Interviewer: The target is a DUF488 family protein from Archaea.

Target sequence: MGIIVWRIYEKPIPEGYRILVDGLWPRGIEKGNIDYWAKEFAPSAELRKWFSHDPDKWDIFIRMYREELEKKPNLKDFIEILRERLGNGEIIFLYASRERFFNNAVALKKIIEEIMLSH

Starting binder sequence: MSEAEERKQKLYLALNELMFLASNYSYSREAYRFFQNIFDRVDRNEASTAEEWLRRLDRVFEEEIKEANPEAYERYKNAIEQAKRALRELEAQ

Modelled complex:
Amino acid sequence: MGIIVWRIYEKPIPEGYRILVDGLWPRGIEKGNIDYWAKEFAPSAELRKWFSHDPDKWDIFIRMYREELEKKPNLKDFIEILRERLGNGEIIFLYASRERFFNNAVALKKIIEEIMLSH
Amino acid sequence: MSEAEERKQKLYLALNELMFLASNYSYSREAYRFFQNIFDRVDRNEASTAEEWLRRLDRVFEEEIKEANPEAYERYKNAIEQAKRALRELEAQ
């Protein structure tokens, strides 16, 4: 699967369709650096604050995040965009956190790839 | 993009692949510790020490991934070799 998770402050960003997957716009980033801001598909502020990048909460975070995503009426539209872009190149899921492992972008990639395999 | 930035990008692409594979096939806490040390050493321009941590990660996780899926193992071996190559290029600069 051609989804790359990448920290937005780690320059240079790999070539591809750049999707910001955070719920907040990262400081110091111009809009021209982002192709699509998937703000509505970020974890809720409540879930993000509860998780706080805690490794012991990782499996629960992914499960709860998937539940939030599955309640979004436009999730199908998002998946369609991703399938279309993957036909033409790489997708870059951009995030701002210094936590490279236990973050929402990694979780989103896992969830999306599971959904795409089941459909 | 500078040559140093290009070398770090190659490294981070390989490390991101390894982290994703670890999240699917291995318990994440031990893998997390290895990656934290690798990134810490890269940030300090200590590429040879970062490579030692990468070799330790390989010794711990290679067999788990090999057992889980031959395709995942192929991706894993490729990412390990690309990370090693990128670290050696960083050290040589």

Designer: All structures and binding effects here are computed rather than measured, and may be mistaken.

Interviewer: Take binder edits F20R and R29N. Is binding increased, decreased or unchanged?

Designer: Greatly decreased, the prediction says. F20, on the binder's first helix, rests against target K109, K110 and E113, while R29, on the second, forms a salt bridge with target D56. The mutant has no reliable placement, so its contacts can't be read.

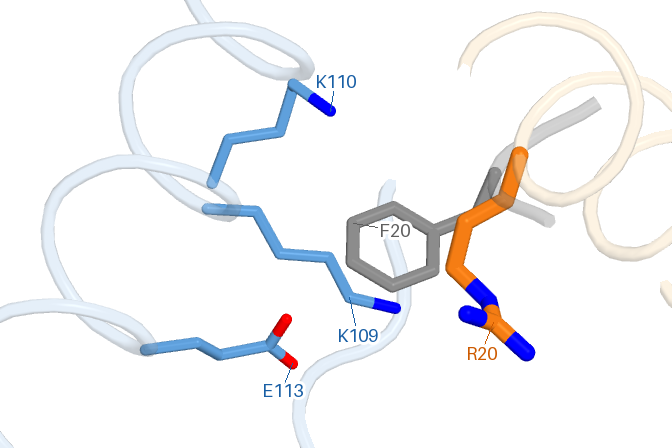
Binder edit F20R beside target K109, K110 and E113, with the old side chain gray, the new one orange and target residues blue. Only one of the repeated predictions is pictured each time, with dashes for its possible hydrogen bonds; some don't hold up in repeat predictions, and the text doesn't count them.

Interviewer: True or false: Q9R with R29Q binds less tightly than the baseline, our best design so far.

Designer: True, far less tightly in prediction. Q9, on the first helix, touches target W6 and P14 and hydrogen-bonds to the P12 backbone. Again the mutant's position is uncertain. Both mutants remove R29's charge, a possible shared cause.

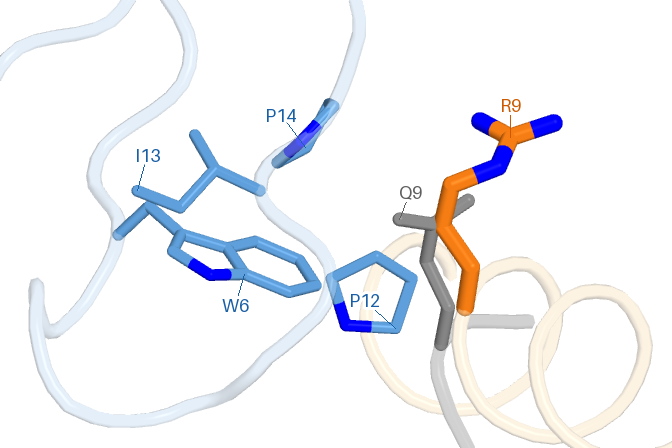
Q9R beside target W6, P12, I13 and P14.

Interviewer: How would L13F with N24E change engagement?

Designer: They weaken predicted engagement. On the first helix, F13 meets the same nonpolar target patch as leucine: I4, W6 and P14. N24 hydrogen-bonds to target K110, but E24 only grazes it, despite their opposite charges.

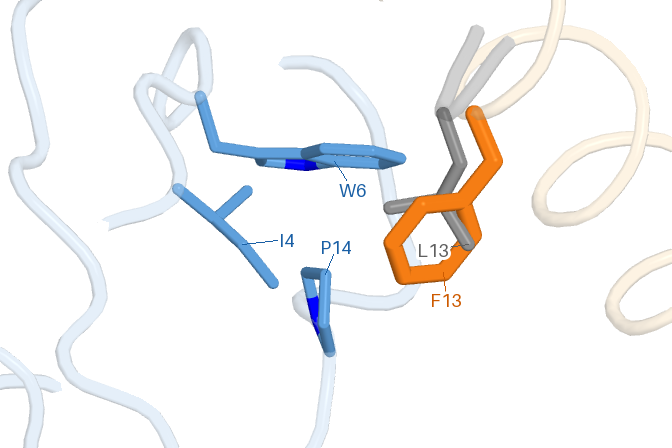
L13F beside target I4, W6 and P14.

Interviewer: Do L13Y and F20E push affinity up or down?

Designer: Down, as modelled. Y13 keeps leucine's partners, while E20 trades the ring's packing for a salt bridge with target K109. Lysine and glutamate have nonpolar stems, which may favor a broad ring lying across them.

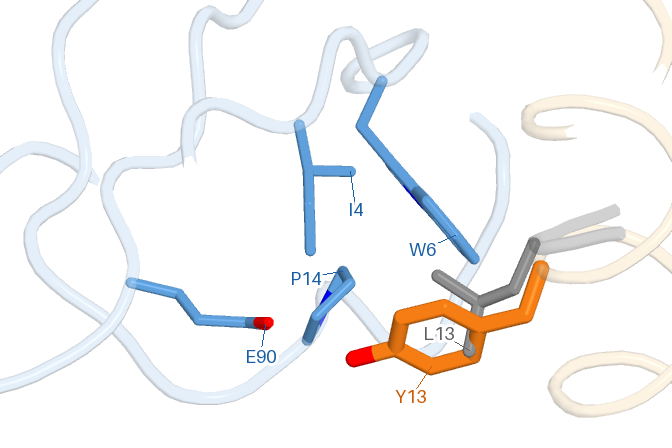
L13Y beside target I4, W6, P14 and E90.

Interviewer: Classify the effect of F20H with R29I.

Designer: Predicted binding decreases. The smaller, more polar H20 retains only target K109. Uncharged I29 gives up the bridge to target D56 and just brushes P55. Either loss could matter.

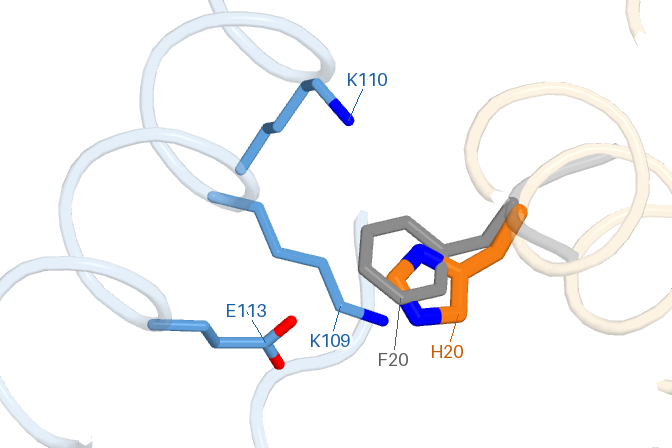
F20H beside target K109, K110 and E113.

Interviewer: True or false: M1L with F20V loosens binding.

Designer: True, by the prediction. At the binder's tip, L1 touches target P12 as methionine does. V20 reaches target K109 but not K110 or E113, so the shorter side chain is the likelier cause.

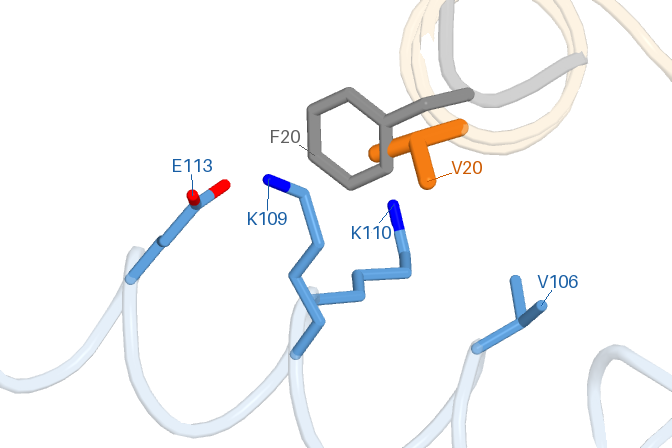
F20V beside target V106, K109, K110 and E113.

Interviewer: What would Q9V with Q93V do to engagement?

Designer: They strengthen it in the model, and this mutant becomes the baseline. V9 exchanges glutamine's contacts, hydrogen bond included, for nonpolar packing against target P12. Position 93, the binder's last, has no lasting target contact either way. That suggests valine suits the proline, though the edits aren't separated.

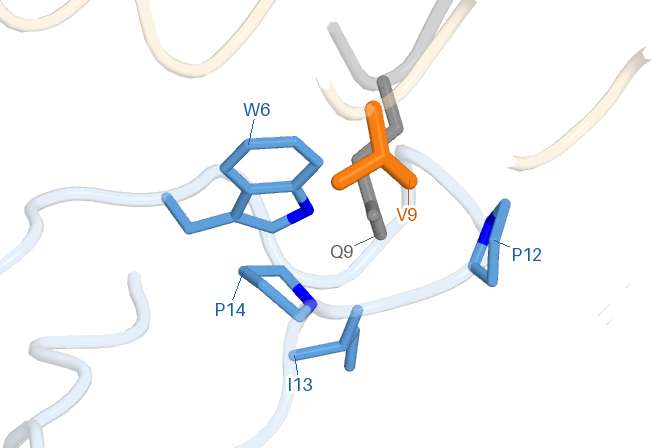
Q9V beside target W6, P12, I13 and P14.

Interviewer: Your opinion on L13F with A31L: affinity up or down?

Designer: Sharply down, as computed. F13 keeps target I4 but loses W6 and P14. On the second helix, A31 sits against target F101, which L31 scarcely reaches. Binder K8 and Y12 also lose target E10, so the added bulk may shift the helix.

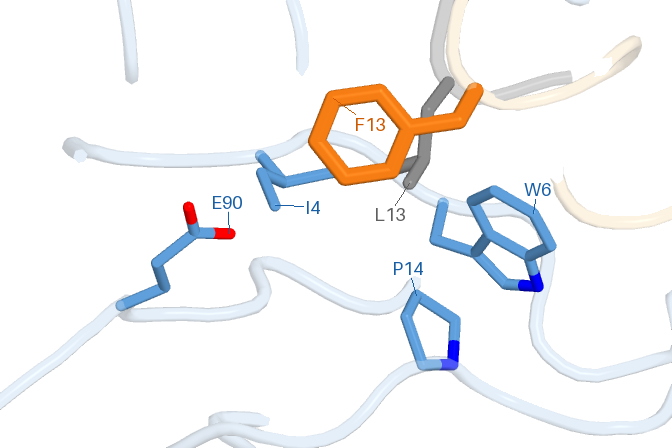
L13F beside target I4, W6, P14 and E90.

Interviewer: Do L13R and Y32I increase binding, decrease it or leave it unchanged?

Designer: Predicted binding is about unchanged, and the baseline stays. R13 keeps target W6, loses I4 and P14, and bridges to E90. On the second helix, I32 retains target F101 and F102 but loses tyrosine's hydrogen bond to E99. Gains and losses may cancel.

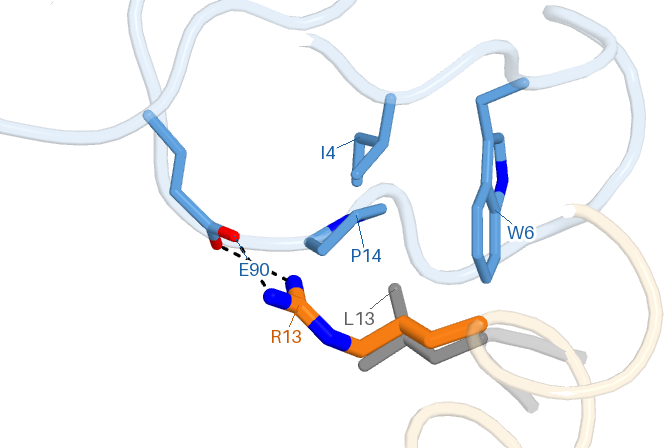
L13R beside target I4, W6, P14 and E90.

Interviewer: True or false: M1V with F20L binds less tightly than the baseline.

Designer: True, and the predicted drop is large. V1 hardly reaches target P12, and L20 holds only K109. Binder A31 and Y32 also lose their hold on target F101. Being nonpolar seems insufficient at position 20.

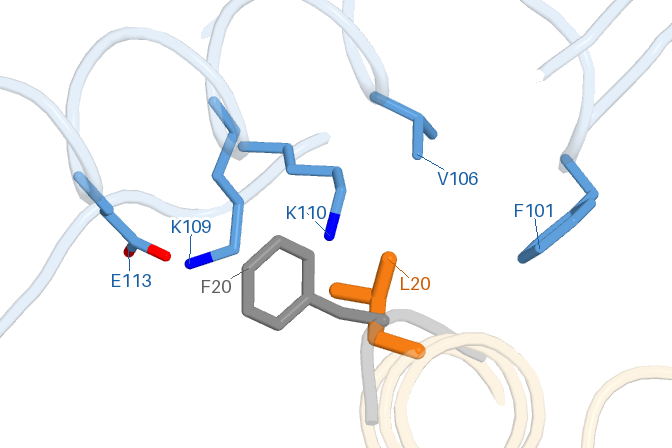
F20L beside target F101, V106, K109, K110 and E113.

Interviewer: How would L13V with A31L affect engagement?

Designer: They strengthen predicted engagement, giving a new baseline that also carries Q9V and Q93V. V13 keeps target I4, W6 and P14, and binder V9 gains P14, while L31 has no stable target contact. The earlier L13F with A31L differs only at position 13, so valine is much preferred to phenylalanine here, perhaps because it lets the helix settle closer.

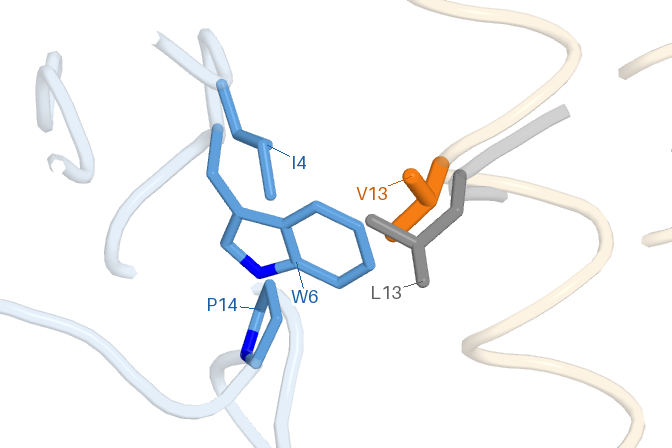
L13V beside target I4, W6 and P14.

Interviewer: Which way do V9Q and S23N move affinity?

Designer: Down, in the model. Baseline V9 now touches target W6, P12 and P14. Glutamine restores the backbone hydrogen bond, but both it and binder E5 stop packing against P12. On the first helix, S23 touches target W58 and F101, and N23 adds hydrogen bonds to both. Those additions don't rescue the pair.

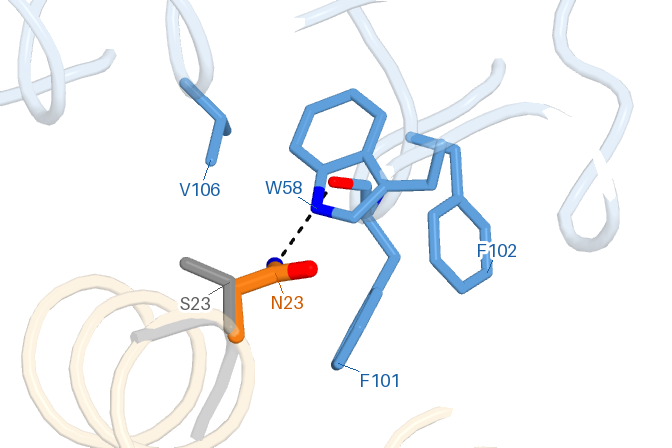
S23N beside target W58, F101, F102 and V106.

Interviewer: How do you classify V9Q with N24L?

Designer: As a decrease in computed binding. Q9 makes the same trade, and binder E5 again loses target P12. L24 still leans on target K110, but its hydrocarbon side chain cannot keep asparagine's hydrogen bond.

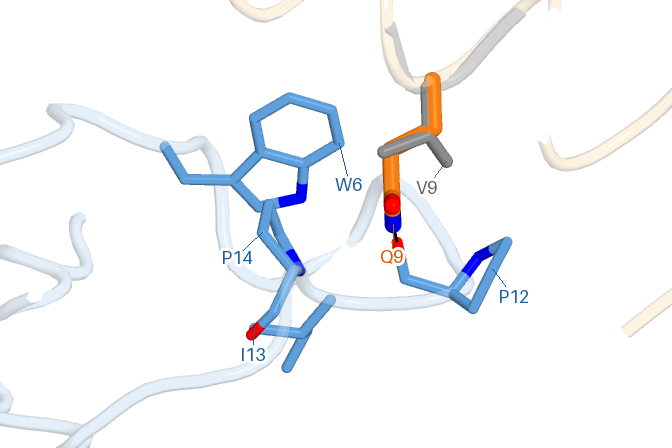
V9Q beside target W6, P12, I13 and P14.

Interviewer: True or false: N16S with S23N binds more weakly.

Designer: True, as predicted. Midway along the first helix, S16 preserves asparagine's hydrogen bond to the target's V5 backbone, and N23 again bonds to W58 and F101. Binder V13 loses target W6, however, and D43 approaches the like-charged target E10. The extra bonds may come at the expense of fit elsewhere.

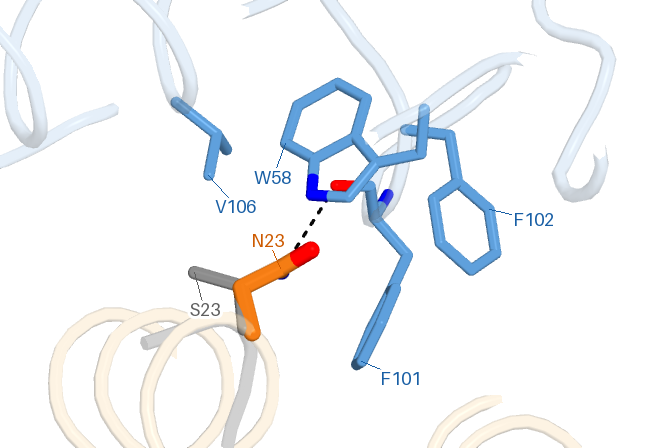
S23N beside target W58, F101, F102 and V106.

Interviewer: What happens to engagement with V9Q and Q36K?

Designer: It weakens in the prediction. Position 36, on the second helix, makes no consistent target contact as either residue. Q9 and E5 again give up packing against target P12, which points toward V9Q.

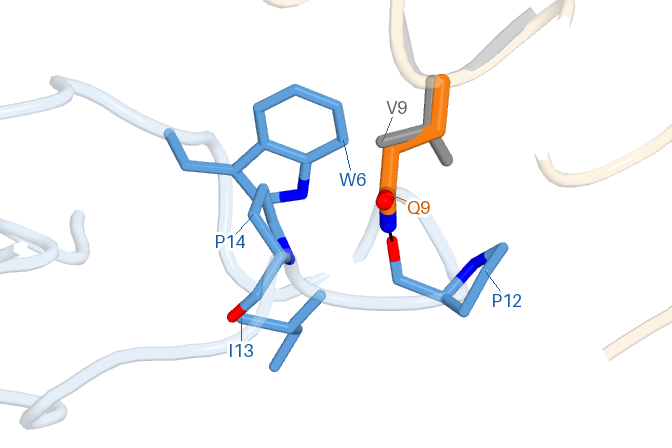
V9Q beside target W6, P12, I13 and P14.

Interviewer: Would you expect V9Q with Y12K to raise or lower affinity?

Designer: Lower it greatly, as modelled. Alongside Q9's usual trade, K12 replaces a first-helix aromatic ring against target W6, keeping that contact and bridging to E10. Binder M19 loses target R100, and binder F35 loses F101. The ring may help seat the wider interface.

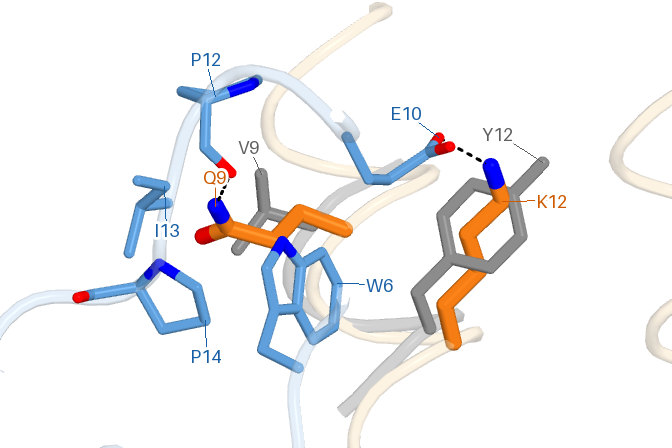
V9Q and Y12K beside target W6, E10, P12, I13 and P14.

Interviewer: With S23I and N24Q, is binding increased, decreased or unchanged?

Designer: Roughly unchanged in prediction, so the baseline remains. I23 adds target F102 to serine's aromatic partners, W58 and F101. Q24 keeps an amide and its hydrogen bond to target K110. Both edits appear tolerated together.

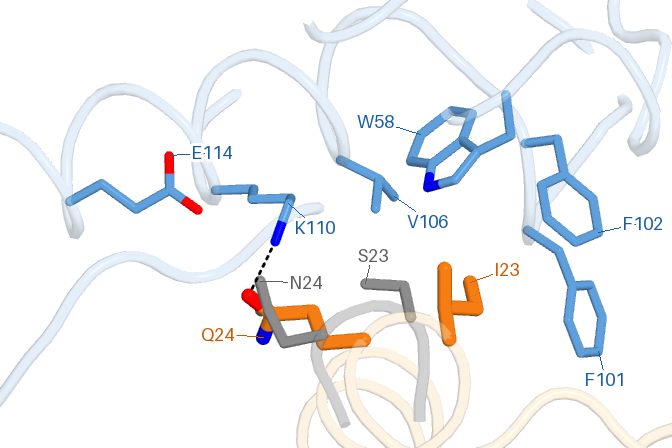
S23I and N24Q beside target W58, F101, F102, V106, K110 and E114.

Interviewer: True or false: V9Q with M19S binds less tightly.

Designer: True, by computation. Packing against target P12 is lost again. M19 stretches from the first helix to target R100 and F101, whereas the short, polar S19 reaches only F101. Both edits could contribute.

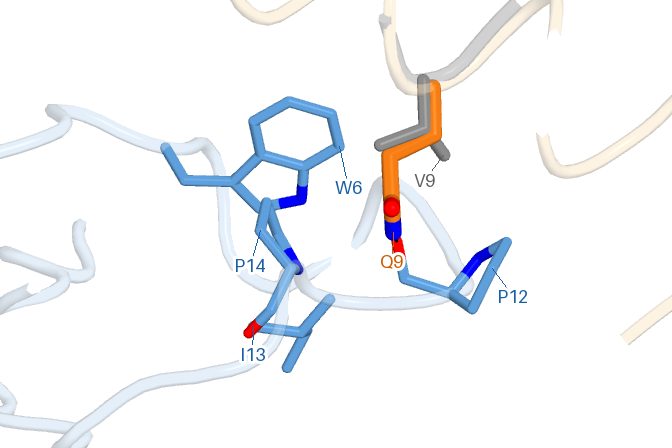
V9Q beside target W6, P12, I13 and P14.

Interviewer: How would V9Q with A72L alter engagement?

Designer: They weaken it greatly in the model. Q9 and E5 lose their packing against target P12 as before. Position 72, on the fourth helix, has no persistent target contact with either side chain, so the contacts don't explain a drop this large.

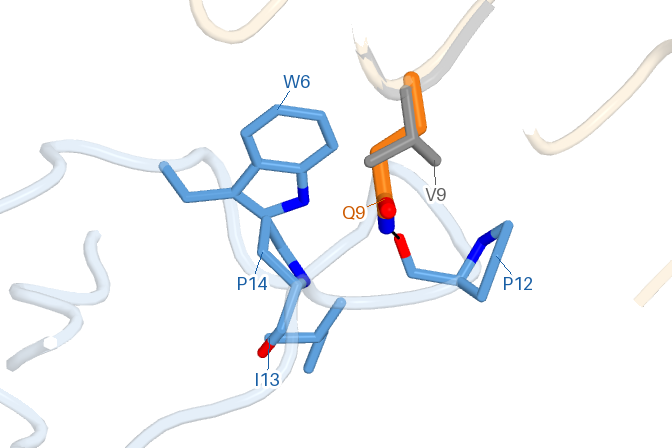
V9Q beside target W6, P12, I13 and P14.

Interviewer: Which design is best overall?

Designer: The baseline carrying Q9V, L13V, A31L and Q93V. It is predicted to bind far better than the start, with a confidently modelled interface.

Final sequence: MSEAEERKVKLYVALNELMFLASNYSYSRELYRFFQNIFDRVDRNEASTAEEWLRRLDRVFEEEIKEANPEAYERYKNAIEQAKRALRELEAV

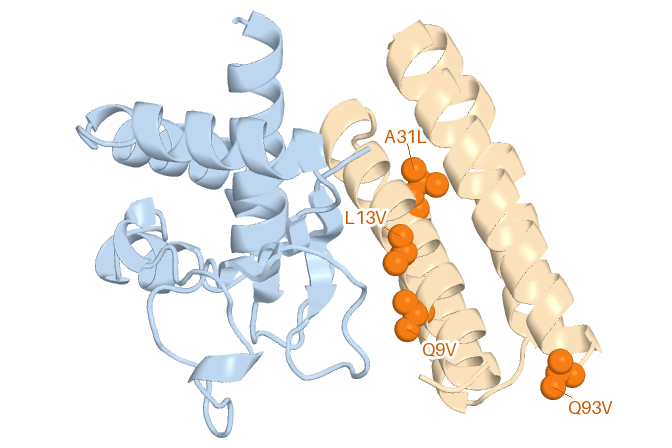
The whole final complex, with the target pale blue, the binder pale orange and side chains that differ from the start as orange spheres.

Interviewer: What does this target want from a binder?

Designer: The predictions favor compact nonpolar side chains at binder positions 9 and 13, against target I4, W6, P12 and P14. Every mutant restoring Q9 fares worse, though always with another edit. They also favor an aromatic Y12 against target W6 and the broad F20 ring across K109, K110 and E113.

Binder M19, Y32, F35 and F39 supply large nonpolar surfaces around target R100, F101 and F102. The favored polar contacts are binder N16 with the target's V5 backbone, an amide at 24 with K110, and positively charged R29 with D56.

The predictions discourage large rings at 13, replacing F20 or R29, and giving up packing just to gain a hydrogen bond or salt bridge. Because the edits come in pairs, each of these single-position preferences remains an inference.